Target: SAM-dependent chlorinase/fluorinase from Saprospirales.

Target sequence: MNFSDVCNCLVKAVRHLVQELPLTDLGAPVEDMVQRITFQPVISPSQIRGAVIYIDHFDNVTVNITRELFERVGRGRQFQLYFRRHDPITKLSTHYNDVPIGETLCLFNSDYLELSINMGKAAEMLGLKIEDTVQIDFMD

Starting minibinder sequence: SSSSSRSRRRRREERAELLSPLLELAIRDFREALERGGGDNEEDMKAIIEALEEVGRYAAAYAEAVAKLQQ

Co-folded model of the target and the binder:
Amino acid sequence: MNFSDVCNCLVKAVRHLVQELPLTDLGAPVEDMVQRITFQPVISPSQIRGAVIYIDHFDNVTVNITRELFERVGRGRQFQLYFRRHDPITKLSTHYNDVPIGETLCLFNSDYLELSINMGKAAEMLGLKIEDTVQIDFMD
Amino acid sequence: SSSSSRSRRRRREERAELLSPLLELAIRDFREALERGGGDNEEDMKAIIEALEEVGRYAAAYAEAVAKLQQ
Repeated sequence: MNFSDVCNCLVKAVRHLVQELPLTDLGAPVEDMVQRITFQPVISPSQIRGAVIYIDHFDNVTVNITRELFERVGRGRQFQLYFRRHDPITKLSTHYNDVPIGETLCLFNSDYLELSINMGKAAEMLGLKIEDTVQIDFMD
Repeated sequence: SSSSSRSRRRRREERAELLSPLLELAIRDFREALERGGGDNEEDMKAIIEALEEVGRYAAAYAEAVAKLQQ
């Protein structure tokens, strides 16, 4: 599928949703345009230093650390995740509501590490911007 | 025959490689906006529209970057 086809599918999806029609009528997204992240984290035996690469429209923050990398370097160890001047995150969540409303969490969304606030605007409230450093230290 | 043309091609390849994952993340963001926007409130509808516009911008930038590789 070429780029024109992708654009047409996205336009159809928007029109469908604006008209409040059932989502079952949505066309298939184009999967073949997906490419690898070019930002590479810095890795050492007990540490991953990554960066913010994307902030979505819900103000959730995506970091260039994949689940695969986290598991490979971490090897099941406890961790502390550092960013800016905030207290570190020490537990991995699976759902946004695993923490009380207003608290910060990290989870994997698709392949990437995500920083969020339950019912909050994470990038704004935490002062995170594209290229800000996010560091994970594994404890042993 | 110019080494500068190989340098320009390498920079064009690097731009396309950077834009591809950003486009993927924009598409993911749009899908999440669709899933959350089941209600009729203006905030959810605005988020869906803005996310689609961002997909469009990254798709256009990516298409332009790829087209320049043909030059």

All structures and changes in binding described here were predicted by computation, and none was measured.

## Candidate 1: positions 36 and 41

R36F in the binder's first helix, together with N41D in its loop, ranked lower than the starting design. One substitution replaced a positive charge with an aromatic ring, and the other added a negative charge. Neither design could be placed reliably on the target, so contacts offered no explanation. The starting design remained the template.

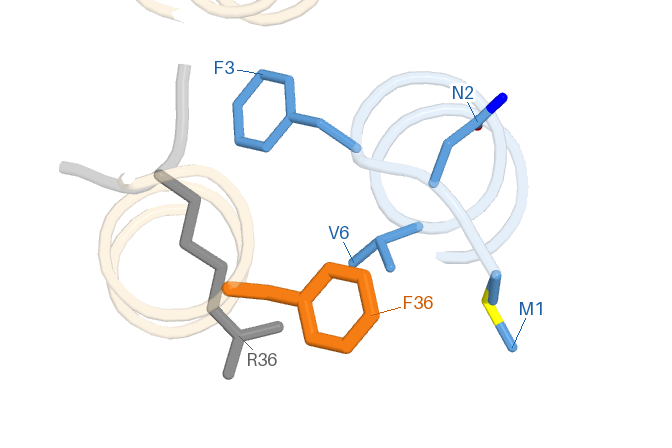
R36F with target Met1, Asn2, Phe3 and Val6; close-ups show the old side chain in gray, the new one in orange and target residues in blue. Throughout, dashed lines are the polar contacts of just the one model drawn; a bond that most other predictions lack is treated as absent in the text.

## Candidate 2: position 21

With P21I in the first helix, the candidate far outperformed the template in silico. The binder now took up a defined position, with Ile21 resting against target Phe39 and Tyr112. Proline lacks the backbone NH that a helix uses for hydrogen bonding, so the substitution may have both regularized the helix and supplied a nonpolar partner for two aromatic rings. This candidate became the template.

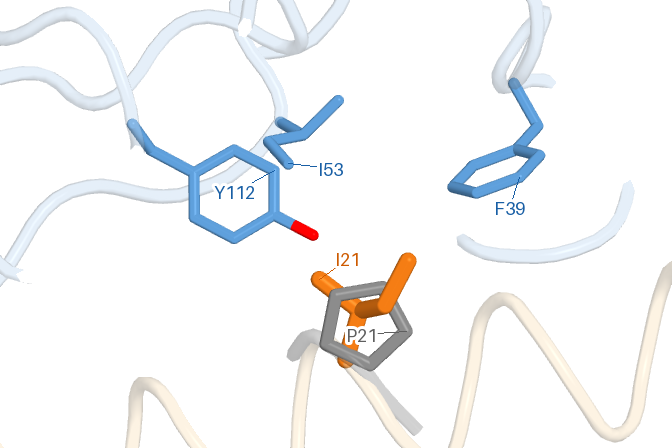
P21I with target Phe39, Ile53 and Tyr112, the designs superimposed.

## Candidate 3: position 29

D29E, also in the first helix, was predicted to be highly damaging. Binder Asp29 had hydrogen-bonded to target Tyr54 and to both the side chain and backbone of target His57. Glutamate kept those bonds and eased a close approach to the like-charged target Asp56, but no longer packed against Tyr54. Binder Leu22 and Ala26 also lost touch with target Ile53 and Tyr54, respectively. The extra methylene probably preserved the hydrogen bonds at the expense of the helix's close fit. Asp29 stayed.

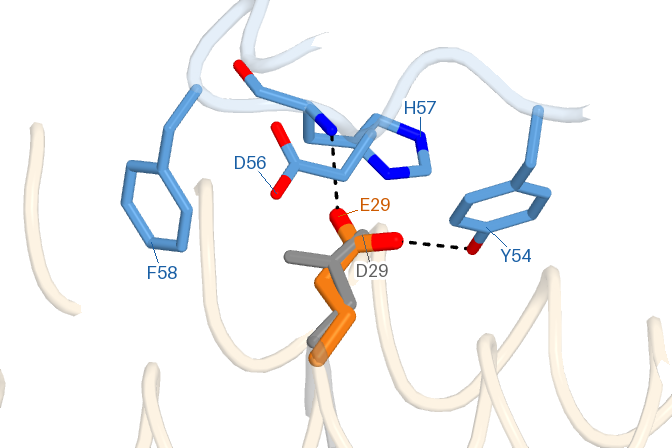
D29E among target Tyr54, Asp56, His57 and Phe58.

## Candidate 4: positions 23, 51 and 54

L23I in the first helix, with A51N and E54W in the second, ranked far lower and was discarded. In the template, Leu23 had no consistent target contact, Ala51 grazed target His57, and Glu54 packed against and hydrogen-bonded to target Tyr54. The candidate had no dependable binding mode. Crowding by tryptophan or the weaker helix preference of asparagine and isoleucine could have contributed, but the effects were not separated.

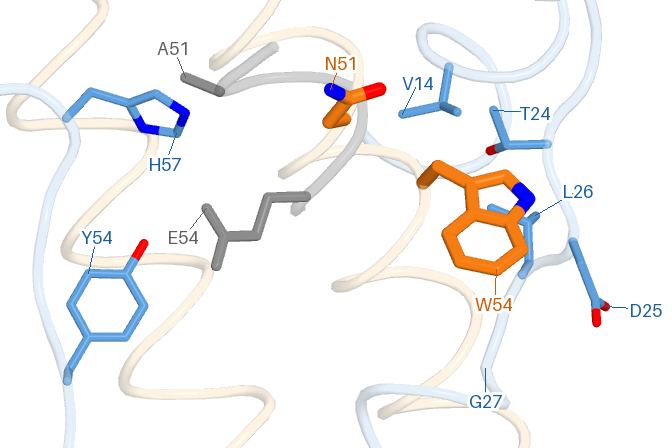
E54W and A51N with target residues including Leu26, Tyr54 and His57, the designs superimposed.

## Candidate 5: positions 36 and 57

The pair R36E and R57G underperformed severely in silico. Binder Arg36 had lain against target Phe58, and binder Arg57, in the second helix, against target Leu26. Without them, the binder's placement became uncertain. Arginine's long side chain can cover nonpolar surface, whereas glutamate is shorter and glycine has no side chain, so either substitution might have been responsible. Both arginines were retained.

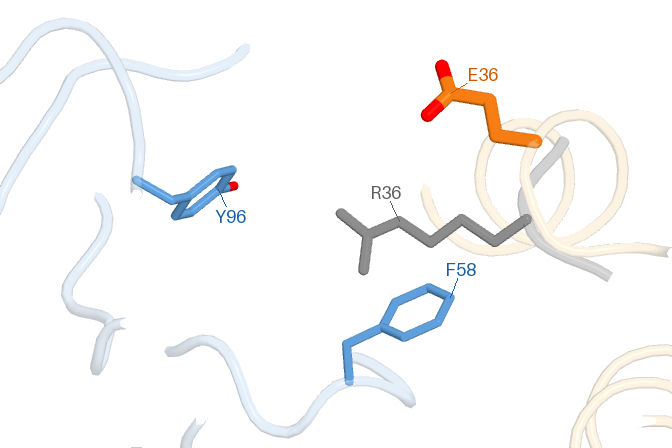
R36E with target Phe58 and Tyr96, the designs superimposed.

## Candidate 6: position 58

Y58F in the second helix was predicted to be tolerated, ranking about level with the template. The binder shifted on the target, but either ring packed against target Val30 and Met33. This suggested that the hydroxyl added little at this nonpolar patch. The template kept Tyr58.

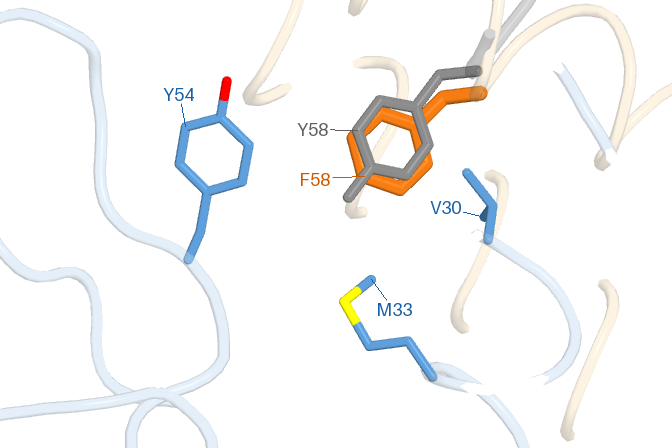
Y58F beside target Val30, Met33 and Tyr54.

## Candidate 7: position 25

The first-helix substitution L25M ranked far below the template. Binder Leu25 had nestled against target Ile53, Tyr54 and Thr62, and with methionine the binder no longer docked convincingly. Although both residues are hydrophobic, methionine is unbranched and more flexible, so the site appeared to depend on leucine's shape. Leu25 was kept.

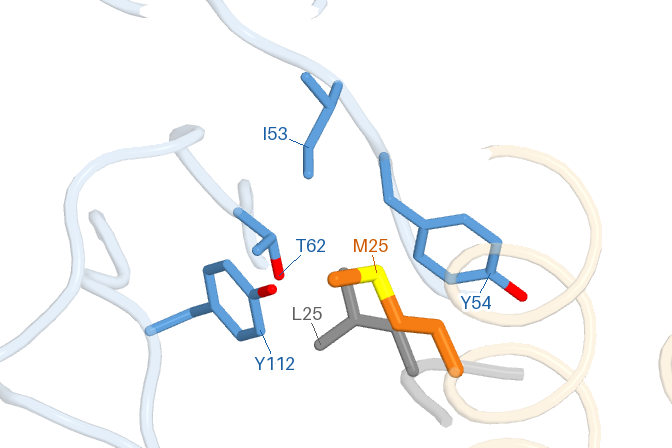
L25M among target Ile53, Tyr54, Thr62 and Tyr112.

## Candidate 8: positions 19 and 32

Together, L19H and E32I in the first helix were predicted to be very damaging. Binder Leu19 had packed against target Val34, while binder Glu32 had hydrogen-bonded to target Asn109 despite lying near the negative target Asp56. No reliable complex emerged for the candidate. Any relief of charge repulsion was perhaps outweighed by a more polar residue at 19 or the loss of hydrogen bonding at 32. Neither substitution was adopted.

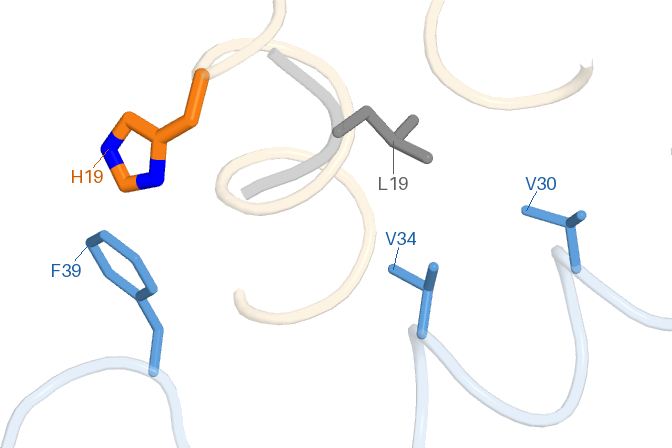
L19H with target Val30, Val34 and Phe39, the designs superimposed.

## Candidate 9: position 18

L18E in the first helix ranked higher and was carried forward. Binder Leu18 had touched target Ile37 and Phe39, whereas glutamate touched only Phe39. The binder also moved, losing the salt bridge from its Arg15 to target Glu31 and the packing of its Glu17 and Leu22 against target Phe39 and Ile53, respectively. These losses did not explain the gain. Glutamate may simply have suited a partly exposed position at the rim.

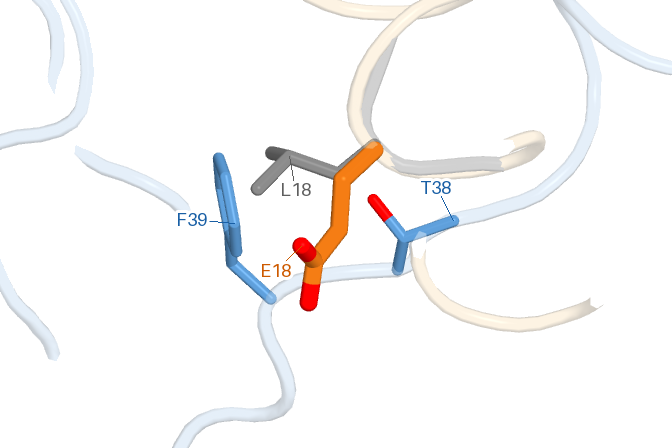
L18E with target Thr38 and Phe39, the designs superimposed.

## Candidate 10: positions 53 and 58

Combining E53A and Y58F in the second helix was predicted to be advantageous. In this template Tyr58 only brushed target Tyr54, but Phe58 settled against target Val30 and Met33 as the binder shifted. Binder Leu22, Glu50 and Glu54 gained packing with target Ile37, His57 and Tyr54, respectively. Position 53 had no stable target contact before or after. Y58F alone had been neutral in an earlier template, so the benefit could have come from helix-favoring alanine, the changed background or the combination. Both substitutions entered the template.

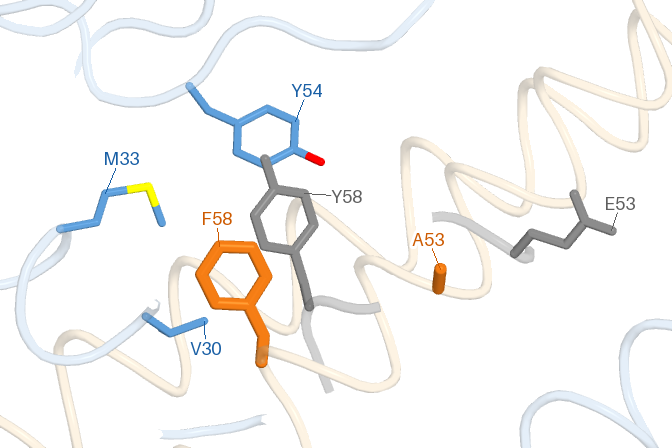
Y58F and E53A with target Val30, Met33 and Tyr54.

## Candidate 11: position 57

On its own, R57G greatly underperformed in silico. Binder Arg57 had only skimmed target Leu26, Gly27 and Val30, yet its replacement left the binder without a well-defined position. Such light contacts seemed insufficient to explain the drop, and glycine more likely destabilized the second helix. The same effect may have contributed in candidate 5. Arg57 remained.

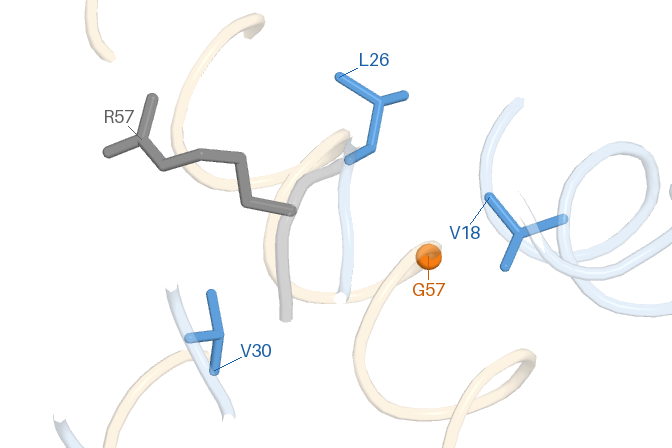
R57G with target Val18, Leu26 and Val30, the designs superimposed.

## Candidate 12: positions 37, 39 and 54

G37L and G39P in the loop, with E54D in the second helix, outperformed the template in silico. Neither glycine had held a steady contact. Leu37 now reached target Phe58, while Pro39 lay against target Asp5, Asn8 and Cys9 and made a backbone hydrogen bond to target Lys12. Asp54 lost glutamate's hydrogen bond to target Tyr54, only grazing that residue and target His57.

Elsewhere, binder Ile21, Leu34 and Met45 gained packing with target Phe39, Leu10 and Cys9, respectively. A stiffer loop with more nonpolar surface plausibly helped, although no substitution was tested alone. All three were carried forward.

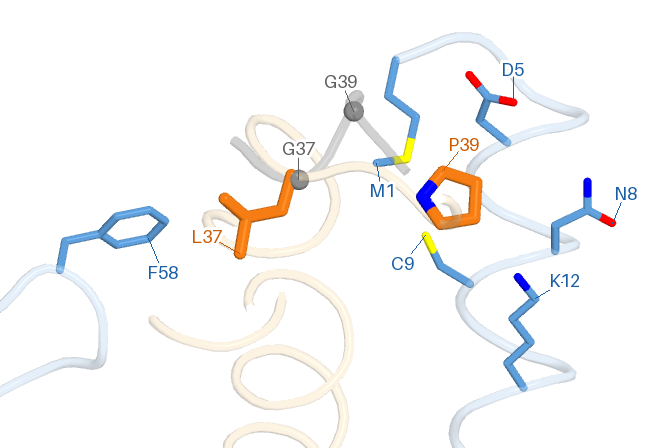
G39P and G37L with target Asp5, Asn8, Cys9, Lys12 and Phe58, the designs superimposed.

## Candidate 13: position 30

F30L in the first helix left the ranking essentially unchanged. The smaller leucine gave up phenylalanine's contact with target Leu10, and binder Pro39 parted from target Asp5 and Asn8. Meanwhile, binder Ala33 met target Phe58 and binder Leu52 met target Val14. The gains and losses may have balanced, and the template retained Phe30.

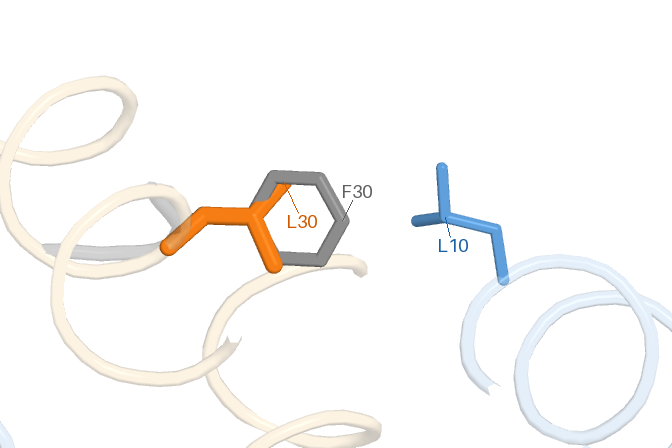
F30L beside target Leu10.

## Candidate 14: positions 47, 58 and 61

A47S, F58P and A61V, all in the second helix, ranked much lower and were dropped. Binder Ala47 had packed against target His57, Phe58 against target Val30 and Met33, and Ala61 against target Val30. The candidate could not be positioned with confidence. Proline was a likely cause, since it removed an aromatic ring and tends to break helices, but the other substitutions could not be excluded.

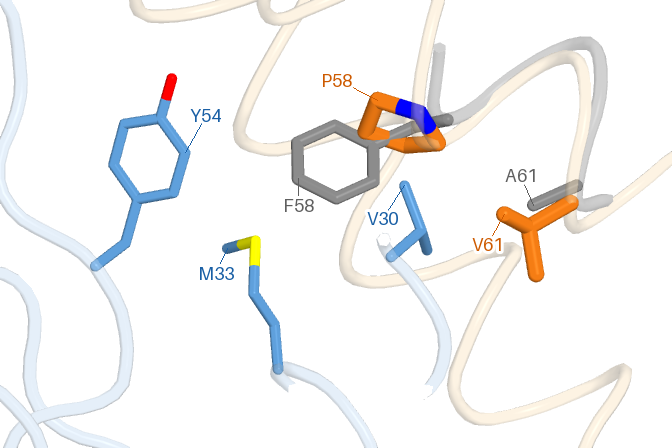
F58P and A61V with target Val30, Met33 and Tyr54, the designs superimposed.

## Candidate 15: position 22

L22A was predicted to be strongly damaging. From the first helix, Leu22 had reached target Ile37 and Phe39, whereas alanine touched target Met33 instead. Binder Glu18 and Ile21 both left target Phe39 for nearby residues, and binder Arg15 lost target Val34. Leucine's bulk apparently kept this stretch of helix aligned on the hydrophobic surface, and it stayed in the template.

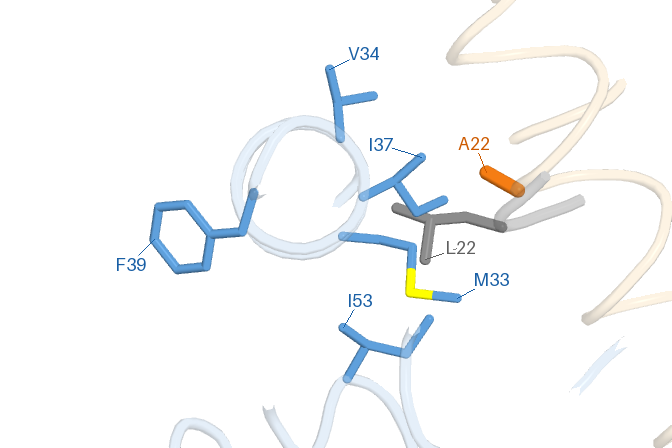
L22A among target Met33, Val34, Ile37, Phe39 and Ile53.

## Candidate 16: position 53

In the second helix, A53V was predicted to be tolerated, with no clear gain. Binder Ala53 by now packed against target Leu17, and valine contacted target Leu26 instead. Binder Pro39 lost its packing with target Asp5 and Asn8 and its hydrogen bond to target Lys12, suggesting that those loop contacts were dispensable or compensated. Ala53 was kept.

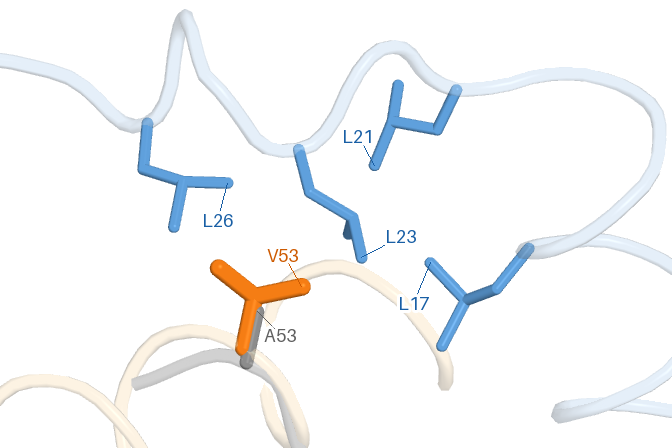
A53V near target Leu17, Leu21, Leu23 and Leu26.

## Candidate 17: position 36

R36F, this time alone, underperformed in silico. Both side chains packed against target Phe58, but the binder shifted with phenylalanine. Its Glu32, Ala51 and Leu52 picked up contacts, while its Phe30 and Leu34 lost target Leu10 and its Pro39 lost target Asp5. Accommodating the two rings may have cost more useful packing nearby. The template was unchanged.

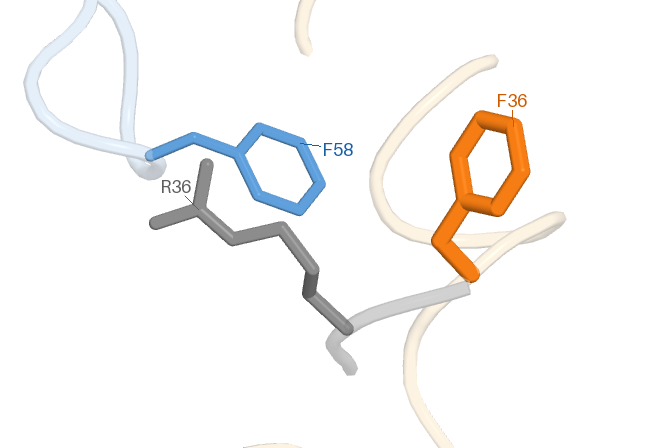
R36F beside target Phe58.

## Candidate 18: position 18

The candidate carrying E18W ranked lower. Binder Glu18 had rested on target Phe39, but tryptophan lay against target Ile53, and binder Ile21 and Leu22 both lost Phe39 as well. The large ring seemed to find its own contact at its neighbors' expense, and Glu18 remained.

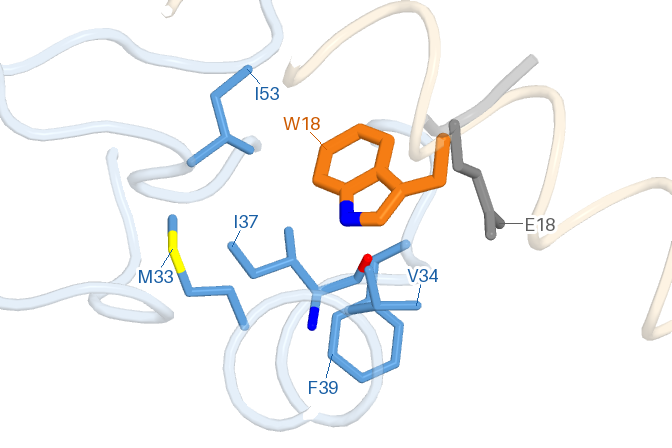
E18W with target Met33, Val34, Ile37, Phe39 and Ile53.

## Candidate 19: position 25

L25F underperformed by a wide margin in silico and was not kept. Phenylalanine retained leucine's contacts with target Ile53, Tyr54, Thr62 and Tyr112 and added target Ile37. However, binder Glu18 and Ile21 lost target Phe39, with Glu18 moving onto target Val34, Ile37 and Thr38, and binder Arg15 lost target Val34. As with L25M, shape appeared to matter more than hydrophobicity, and the larger ring probably displaced the adjoining helical turns.

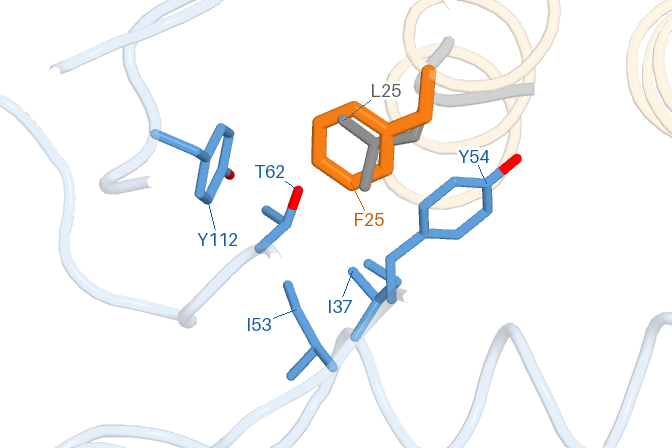
L25F among target Ile37, Ile53, Tyr54, Thr62 and Tyr112.

## The resulting design

Candidate 12 was the best overall and ranked far higher than the start, with a confidently predicted interface. It carried L18E, P21I, G37L, G39P, E53A, E54D and Y58F.

Final sequence: SSSSSRSRRRRREERAEELSILLELAIRDFREALERLGPDNEEDMKAIIEALADVGRFAAAYAEAVAKLQQ

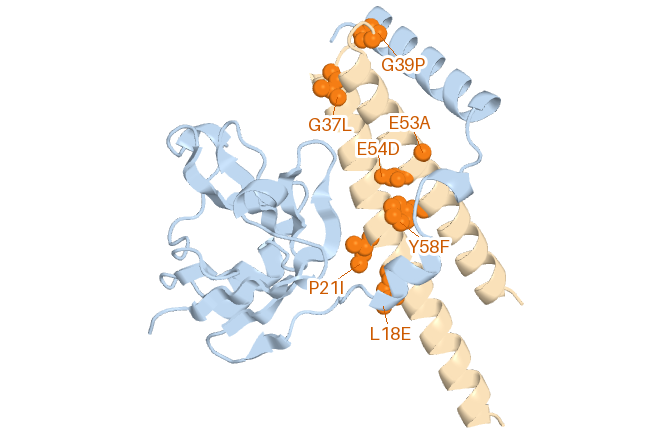
The whole final complex, with the target in pale blue, the binder in pale orange and side chains that differ from the start as orange spheres.

## What the predictions favored

The predictions favored an unbroken first helix with closely fitted aliphatic side chains: Ile21 and Leu22 at target Phe39, and Leu25 against target Ile53, Tyr54, Thr62 and Tyr112. Beside them, the short Asp29 hydrogen-bonded to target Tyr54 and His57. Glutamate was preferred to leucine or tryptophan at binder position 18, and arginine to phenylalanine at 36. Binder Arg15 and Arg28 formed modelled salt bridges with target Glu31 and Glu114, respectively, though neither was varied.

The favored loop placed Leu37 on target Phe58 and Pro39 against the target's N-terminal helix, but these arrived together with E54D. In the second helix, nonpolar Met45, Ile48, Ile49, Leu52 and Ala53 covered the target surface from Cys9 to Leu17, and an aromatic ring at binder position 58 met target Val30 and Met33. Binder positions 30 and 53 each tolerated another nonpolar residue.

The predictions argued against proline or glycine within the helices, against shrinking binder Leu22 or lengthening Asp29, and against methionine or phenylalanine at 25. Added bulk was disfavored where it cost neighboring residues their packing, especially around target Phe39.